# Designing a minibinder against a Fusarium actin-like ATPase domain protein

The target is a protein containing an actin-like ATPase domain, from the Fusarium fujikuroi species complex. The sequence used here may be one domain of it.

Target sequence: MVMTARMGLGLAGLLIRVTSTISRASYGHKYSTPFIEGQHLVRDKNWCVLEKRYKSHNQMQWYLVRGENVSTKEPISQSFYRLYSGQFNGEWDIELFQCEDDQPPSRIEQSIRRFATIDCKTNKTLSKLRDCKNASGETFKALDFEVRMVPSGAAVEFGVFIDGKRVGKSDVHIHSK

The site consists of strands and neighbouring loops that mix aromatic and polar side chains. A 73-residue minibinder meets it mainly through an N-terminal loop and its second helix.

Starting binder: DNHNHPNYPKEEDVTPEIVEELEKELGVRIEKPFPNASPYESVIAHLNRLSPREKQEFLKAYKEIKARFDAEQ

Structure prediction before any mutation:
């Protein structure tokens, strides 16, 4: 082997070069998490009616960060849930965002723009969703799912999975504008 | 809205003893994010700063520790 993924092979004999696809943007989606004083901004603090607790909205989960080598990037998987108290028609979507900052912010900012959507569908009915209870004893439902990012040549594939089965996909062309 | 993470600890389940065991087994310090923060708030603040991989490892440890404490009755 040669000195490696940062250099390509050339006929000059003294220079070994490896060519790679370097992401020129970061890619991810928004999420919310329990609000923690000192960690989150008050502007993001929101009351969750179903869970009866404060959440910090508009946090960003990044899967591919600007400057990373897509050719060697390992797949990433993360777990999330959506909340329901009544009807659930088996459909939802996950908005995908792009950020060209050298270091992507941990929360939504003006430099982060939506560029795609993962449309998801499941045969699960409301009764099959996870049963939850808040501090007041009120019950509600949660749809648990996993978001996976897998590099694929000049693209990354975002997939959404429930119980190991794919329920949504979006192929994203890796690029910087 | 996508809520993080179905296996996050519940407030009533996080005791000082569980925090101590987490620190011991993971070799980390779980600091209060503000004066008078509860053990729960400290754990959540810590989790929120972890990478996806670190978060998976932390939650696995938490689940195992919680199960041991529950089994001791």
């Amino acid at each position: 082997m040669v000195m490696t993924a940062r250099m390509g092979l050339g006929l000059a004999g003294l220079l070994i070069r490896v060519t790679s696809t370097i992401s020129r943007a970061s890619y991810g989606h928004k999420y919310s998490t329990p609000f923690i004083e000192g960690q989150h901004l008050v502007r993001d603090k929101n009351w969750c009616v179903l869970e009866k607790r404060y959440k910090s909205h508009n946090q960003m989960q990044w899967y591919l960060v600007r400057g990373e080598n897509v050719s060697t990037k390992e797949p990433i998987s993360q777990s999330f849930y959506r909340l329901y108290s009544g009807q659930f028609n088996g459909e939802w979507d996950i908005e995908l965002f792009q950020c060209e900052d050298d270091q992507p912010p941990s929360r939504i900012e003006q430099s982060i723009r939506r560029f795609a959507t993962i449309d998801c569908k499941t045969n699960k009915t409301l009764s099959k969703l996870r049963d939850c209870k808040n501090a007041s004893g009120e019950t509600f439902k949660a749809l648990d799912f996993e978001v996976r990012m897998v590099p694929s040549g000049a693209a990354v594939e975002f997939g959404v999975f429930i119980d190991g089965k794919r329920v949504g996909k979006s192929d994203v062309h890796i690029h910087s504008k | 809205d996508n809520h993080n993470h179905p296996n996050y600890p519940k407030e009533e389940d996080v005791t000082p003893e569980i925090v101590e065991e987490l620190e011991k087994e993971l070799g980390v310090r779980i600091e209060k994010p503000f004066p008078n923060a509860s053990p729960y708030e400290s754990v959540i603040a810590h989790l929120n700063r972890l990478s996806p991989r670190e978060k998976q490892e932390f939650l696995k440890a938490y689940k195992e520790i919680k199960a041991r404490f529950d089994a001791e009755q």

Each variant is compared with the baseline, the best design so far. All structures and changes in binding are computed predictions, not experimental observations.

## 1. Tyr40Phe

Tyr40Phe makes predicted affinity much lower. In the binder's second helix, Tyr40 hydrogen-bonds to target Arg53, whereas phenylalanine lacks the hydroxyl and rests against target Pro34. Binder Asp1 also loses its bonds to target Ser32 and His57. The new nonpolar contact apparently cannot replace what the hydroxyl provides.

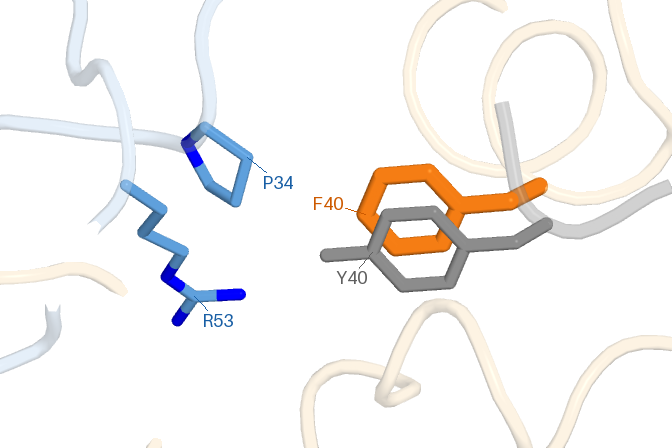
Tyr40Phe, with the old side chain in gray, the new one in orange, and target Pro34 and Arg53 in blue. Here and below, any dashes link polar atoms that lie close in one sampled model; the description keeps to bonds found in a majority of the models.

## 2. Asn48Ser

Predicted affinity is much lower with Asn48Ser. Binder Asn48, further along the second helix, hydrogen-bonds to target Thr33 and Gln39. Serine may be too short to reach them, although the variant has no reliable pose to confirm this.

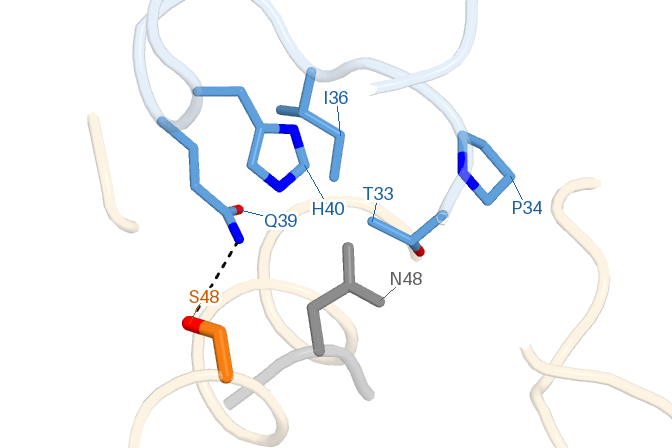
Asn48Ser beside target Thr33, Gln39 and His40.

## 3. Asp1Tyr/Tyr40Phe

Asp1Tyr/Tyr40Phe gives far lower predicted affinity. The binder's terminal Asp1 normally hydrogen-bonds to target Ser32 and His57, and through its backbone to target Arg82. The new contacts are uncertain, and since Tyr40Phe is damaging alone, the variant says little about tyrosine at position 1.

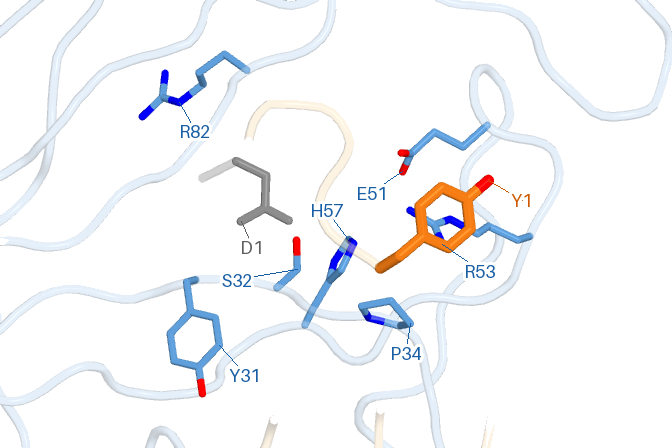
Asp1Tyr laid onto the baseline pose, with target residues including Ser32, His57 and Arg82.

## 4. Asn48Leu

With Asn48Leu, predicted affinity falls sharply, and no dependable binding arrangement emerges. Leucine is close to asparagine in size, but its side chain cannot hydrogen-bond to target Thr33 or Gln39. Filling the space is probably not enough here.

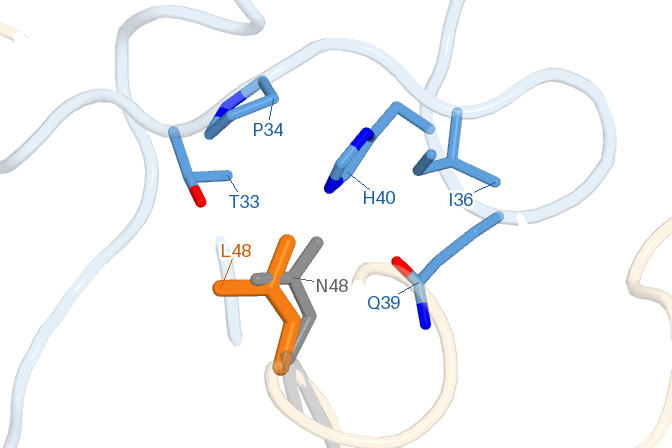
Asn48Leu superimposed on the baseline pose, near target Thr33, Gln39 and His40.

## 5. Ile44Lys/Ala45Ser

The pair Ile44Lys/Ala45Ser has much lower predicted affinity. Both original second-helix residues lie against target Ile36, and binder Ile44 also covers target Pro34. Charged and polar groups plausibly suit this hydrophobic patch poorly, but the variant's geometry is unresolved and neither mutation is isolated.

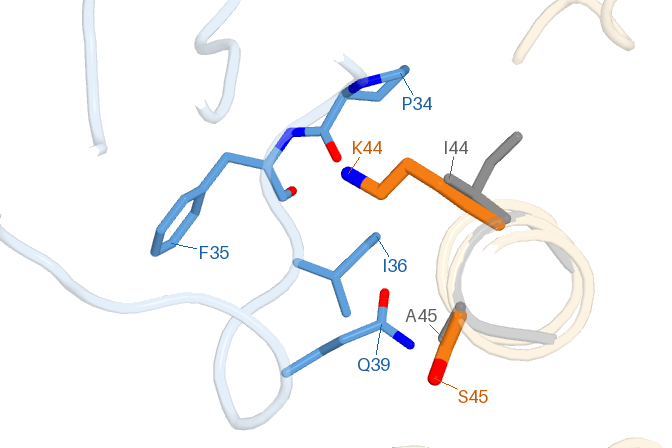
Ile44Lys/Ala45Ser laid onto the baseline pose, with target Pro34, Phe35, Ile36 and Gln39.

## 6. Pro33Phe/Glu41Asn/Ala45Gly

Predicted affinity is far lower for Pro33Phe/Glu41Asn/Ala45Gly. In the baseline, the binder's loop residue Pro33 and helical Glu41 and Ala45 all touch target Ile36. The variant cannot be placed with confidence. The mutations may dismantle this cradle, and glycine may also destabilize the helix.

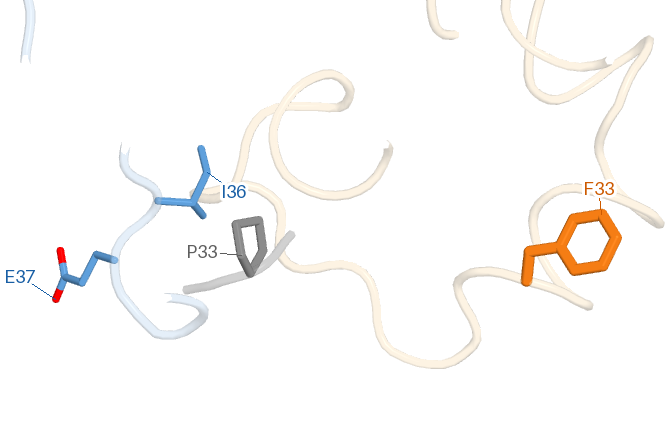
Pro33Phe overlaid on the baseline pose, beside target Ile36 and Glu37.

## 7. Asp1Glu

Asp1Glu leaves predicted affinity about the same and is not retained. The longer residue gives up the hydrogen bonds of Asp1 and only grazes target Ser32, Tyr81 and Arg82. Gains elsewhere, including a bond from binder Asn4 to target Thr33, may compensate.

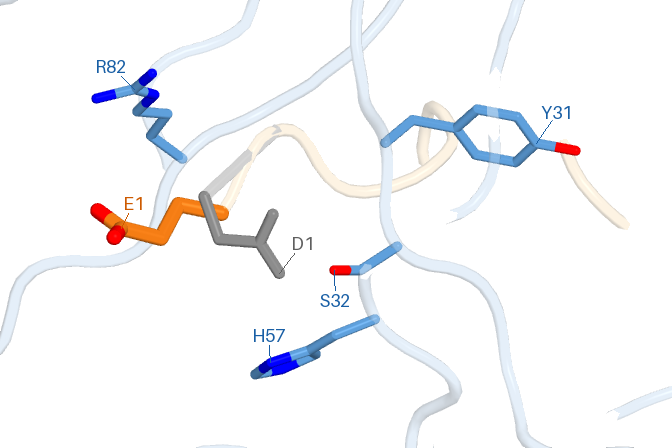
Asp1Glu with target Tyr31, Ser32, His57 and Arg82.

## 8. Pro6Ser/Phe34Leu/Ile44Glu

Pro6Ser/Phe34Leu/Ile44Glu lowers predicted affinity greatly. In the baseline, binder Pro6 sits on target Ser79, Phe80, Tyr81 and Asp144, and binder Phe34 meets target Glu37. The new pose is unreliable, so lost proline packing and a charge beside target Ile36 are only possible causes.

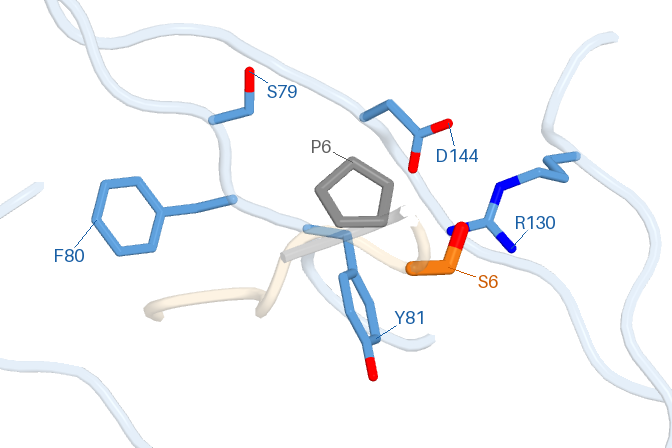
Pro6Ser laid onto the baseline pose, near target Ser79, Phe80, Tyr81 and Asp144.

## 9. Asp1Ser

Asp1Ser results in much lower predicted affinity, with no well-defined complex. Glutamate is tolerated here even without the original hydrogen bonds, so negative charge may matter more than those particular bonds.

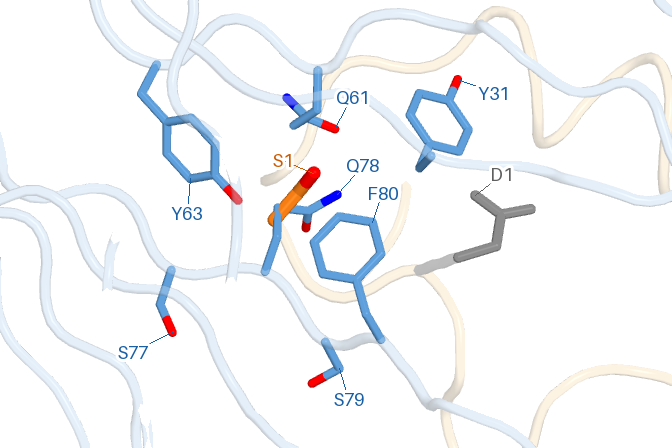
Asp1Ser overlaid on the baseline pose, with target residues including Tyr31, Gln78 and Phe80.

## 10. Asn2Gln

Predicted affinity is essentially unchanged by Asn2Gln, and the baseline stays. Glutamine in the binder's loop keeps the bonds to the backbone of target Lys30 and Ser32 and still nestles against target Tyr31, Phe80 and Phe145. The bond to target Arg82 disappears, as do those from binder Asp1 to target Ser32 and His57, suggesting that they are dispensable.

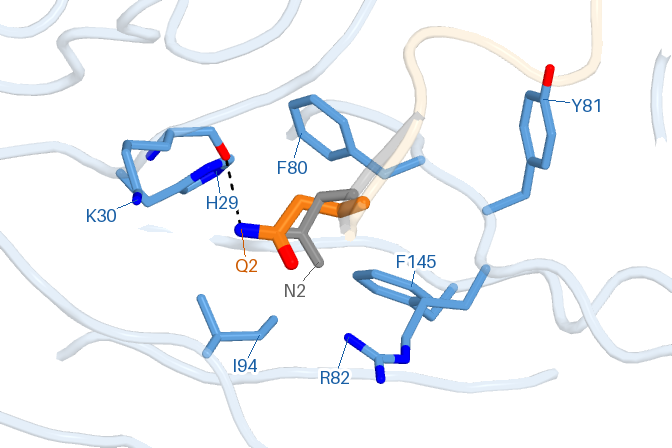
Asn2Gln among target Lys30, Phe80, Arg82 and Phe145.

## 11. Asn48Met/Pro52Val

For Asn48Met/Pro52Val, predicted affinity is much lower. Methionine removes the amide that bonds to target Thr33 and Gln39, while valine replaces a third-helix proline touching target Ile76 and Gln78. The resulting contacts are uncertain. Earlier losses at position 48 cast suspicion on methionine, but this variant cannot separate the two.

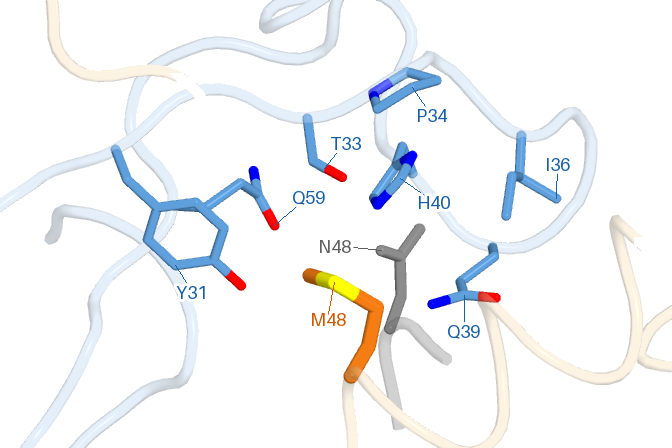
Asn48Met with target Tyr31, Thr33, Gln39 and His40.

## 12. Pro52Trp

Pro52Trp brings a large drop in predicted affinity. The bulky indole may not fit where proline meets target Ile76 and Gln78, though there is no trustworthy pose to show a clash.

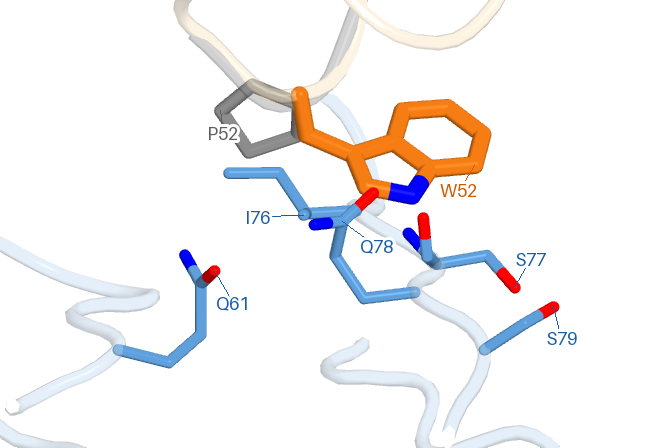
Pro52Trp laid onto the baseline pose, near target Gln61, Ile76 and Gln78.

## 13. Pro52Val/Gln56Asn

Predicted affinity is higher with Pro52Val/Gln56Asn, which becomes the baseline. Valine keeps proline's contacts with target Ile76 and Gln78 and adds target Gln61, Tyr63 and Ser77. One helical turn along, where binder Gln56 had no stable partner, asparagine hydrogen-bonds to target Gln78 and the backbone of target Ser77.

Broader packing and new polar contacts could both contribute, apparently outweighing the lost contact between binder Ile44 and target Pro34. Valine's acceptance here also points to methionine as the problem in variant 11.

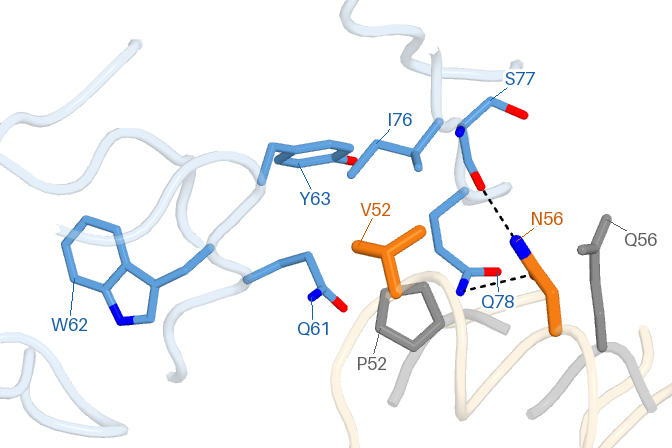
Pro52Val/Gln56Asn with target Gln61, Tyr63, Ile76, Ser77 and Gln78.

## 14. Tyr8Thr/Ala45His/Asn56Tyr

Tyr8Thr/Ala45His/Asn56Tyr has far lower predicted affinity than the new baseline, and its placement is unclear. Binder Tyr8 only brushes target Thr33 beforehand. Likelier causes are histidine crowding the spot where the backbone of binder Ala45 bonds to target Gln39, or loss of the bonds made by binder Asn56.

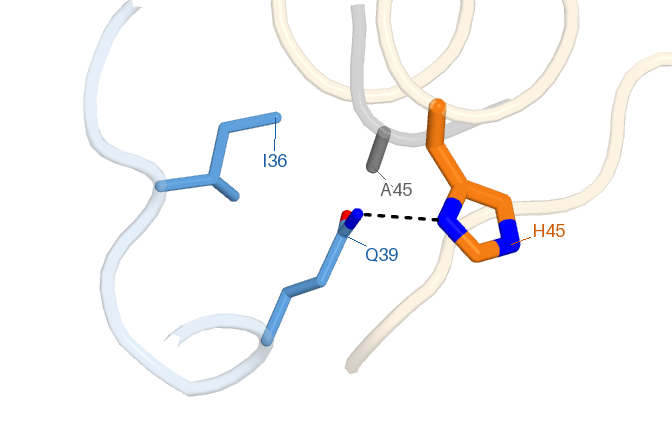
Ala45His beside target Ile36 and Gln39.

## 15. Ile44Leu

Ile44Leu raises predicted affinity and is carried forward. Isoleucine touches only target Ile36 in the baseline, whereas leucine also reaches target Pro34. Moving the branch point outward seems to fit this hydrophobic patch better.

The binder's N-terminal loop also adjusts, which may contribute. Its His5 takes over contacts with target Phe80 and Asp144, while its Pro6 moves to target Arg130.

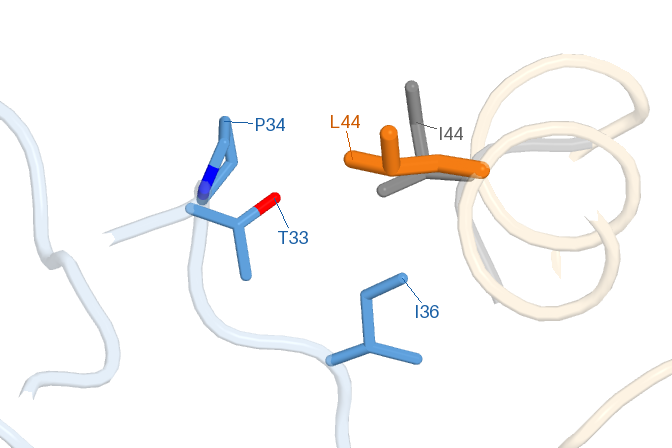
Ile44Leu with target Thr33, Pro34 and Ile36.

## 16. Asn7Ile/Asn48Asp/Asn56Gln

Asn7Ile/Asn48Asp/Asn56Gln gives higher predicted affinity and becomes the baseline. Binder Asn7 had no lasting contact, but isoleucine lies against target Phe80, Tyr81 and Asp144 and pairs backbone to backbone with target Ser79. Binder Asp48 exchanges target Gln39 for hydrogen bonds to target Tyr31 and His40, both suitable donors for a carboxylate. Binder Gln56, the starting residue restored, bonds to target Ser77 and touches target Ile76.

The pose shifts, and binder Asn4 takes the place of Asn2 at target Lys30 and Tyr31. With so much changing together, no single mutation can claim the gain.

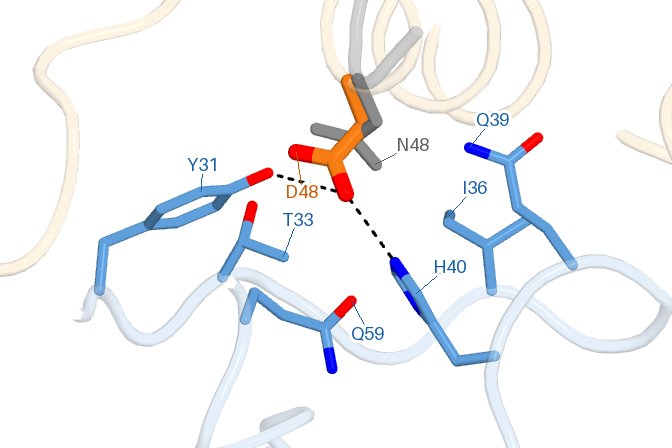
Asn48Asp with target Tyr31, Thr33, Gln39 and His40.

## 17. Asp48Glu/Leu50Tyr

Predicted affinity holds about level with Asp48Glu/Leu50Tyr, so neither mutation is kept. Glutamate preserves the bonds to target Tyr31 and His40 and adds one to target Thr33, while either residue at binder loop position 50 merely skims target Gln61. Loss of the salt bridge between binder Glu11 and target Arg53 may offset the added contact.

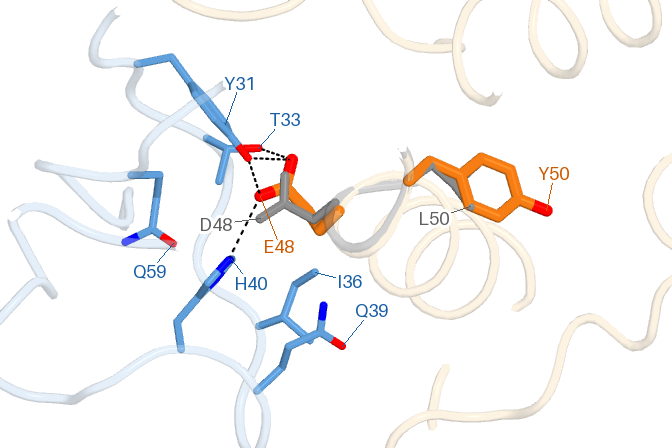
Asp48Glu/Leu50Tyr with target Tyr31, Thr33 and His40.

## 18. Pro6Ala/Glu11Val/Val52Thr

With Pro6Ala/Glu11Val/Val52Thr, predicted affinity is much lower, and the binder adopts a different pose. Alanine loses proline's packing against target Tyr31, Thr33 and Phe80, and valine cannot form the salt bridge to target Arg53. Binder Thr52 leaves the patch around target Tyr63 and Ile76 for target Trp62 and Val65. Any of these changes could contribute.

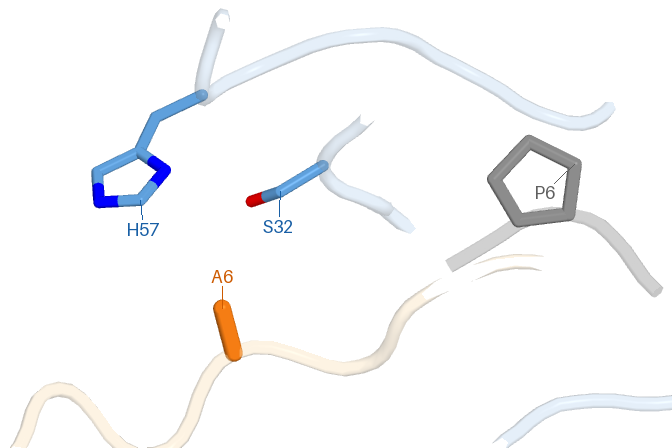
Pro6Ala with the old binder laid onto the new pose, near target Ser32 and His57.

## What the target asks of a binder

The best design is variant 16, with predicted affinity much higher than at the start. Its net mutations are Asn7Ile/Ile44Leu/Asn48Asp/Pro52Val.

Final binder: DNHNHPIYPKEEDVTPEIVEELEKELGVRIEKPFPNASPYESVLAHLDRLSVREKQEFLKAYKEIKARFDAEQ

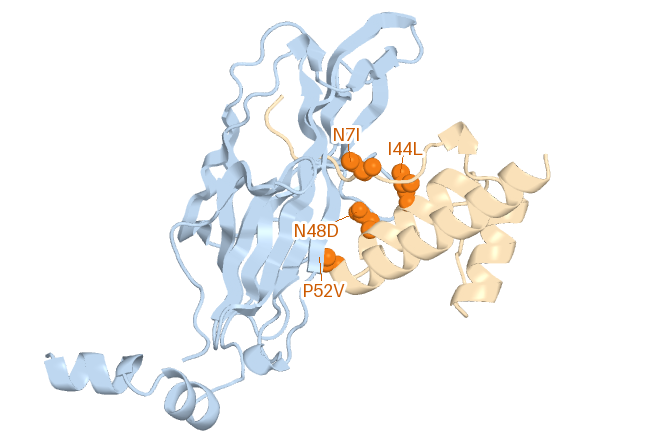
The final complex, with the target in pale blue, the binder in pale orange and side chains that differ from the start as orange spheres.

The predictions favor a binder whose N-terminal loop pairs with the target's backbone while covering its aromatic residues Tyr31, Phe80 and Tyr81. Binder Asn4, His5, Pro6 and Ile7 share this work. An acidic residue appears preferable at position 1, at least in the starting pose.

In the binder's second helix, they favor tyrosine at 40 to bond with target Arg53 and leucine at 44 against target Pro34. Position 48 suits a hydrogen-bond acceptor with enough reach: asparagine serves in the early pose, and aspartate or glutamate in the later one. In the third helix, compact, hydrophobic valine suits position 52, with an amide at 56 to engage target Ser77.

The clearest things to avoid are serine at binder position 1, phenylalanine at 40, serine or leucine at 48 and tryptophan at 52, each of which alone sharply lowers predicted affinity. Charge at 44, replacement of Ala45 and removal of the Glu11 carboxylate also look unfavorable, though that evidence comes only from combined mutations.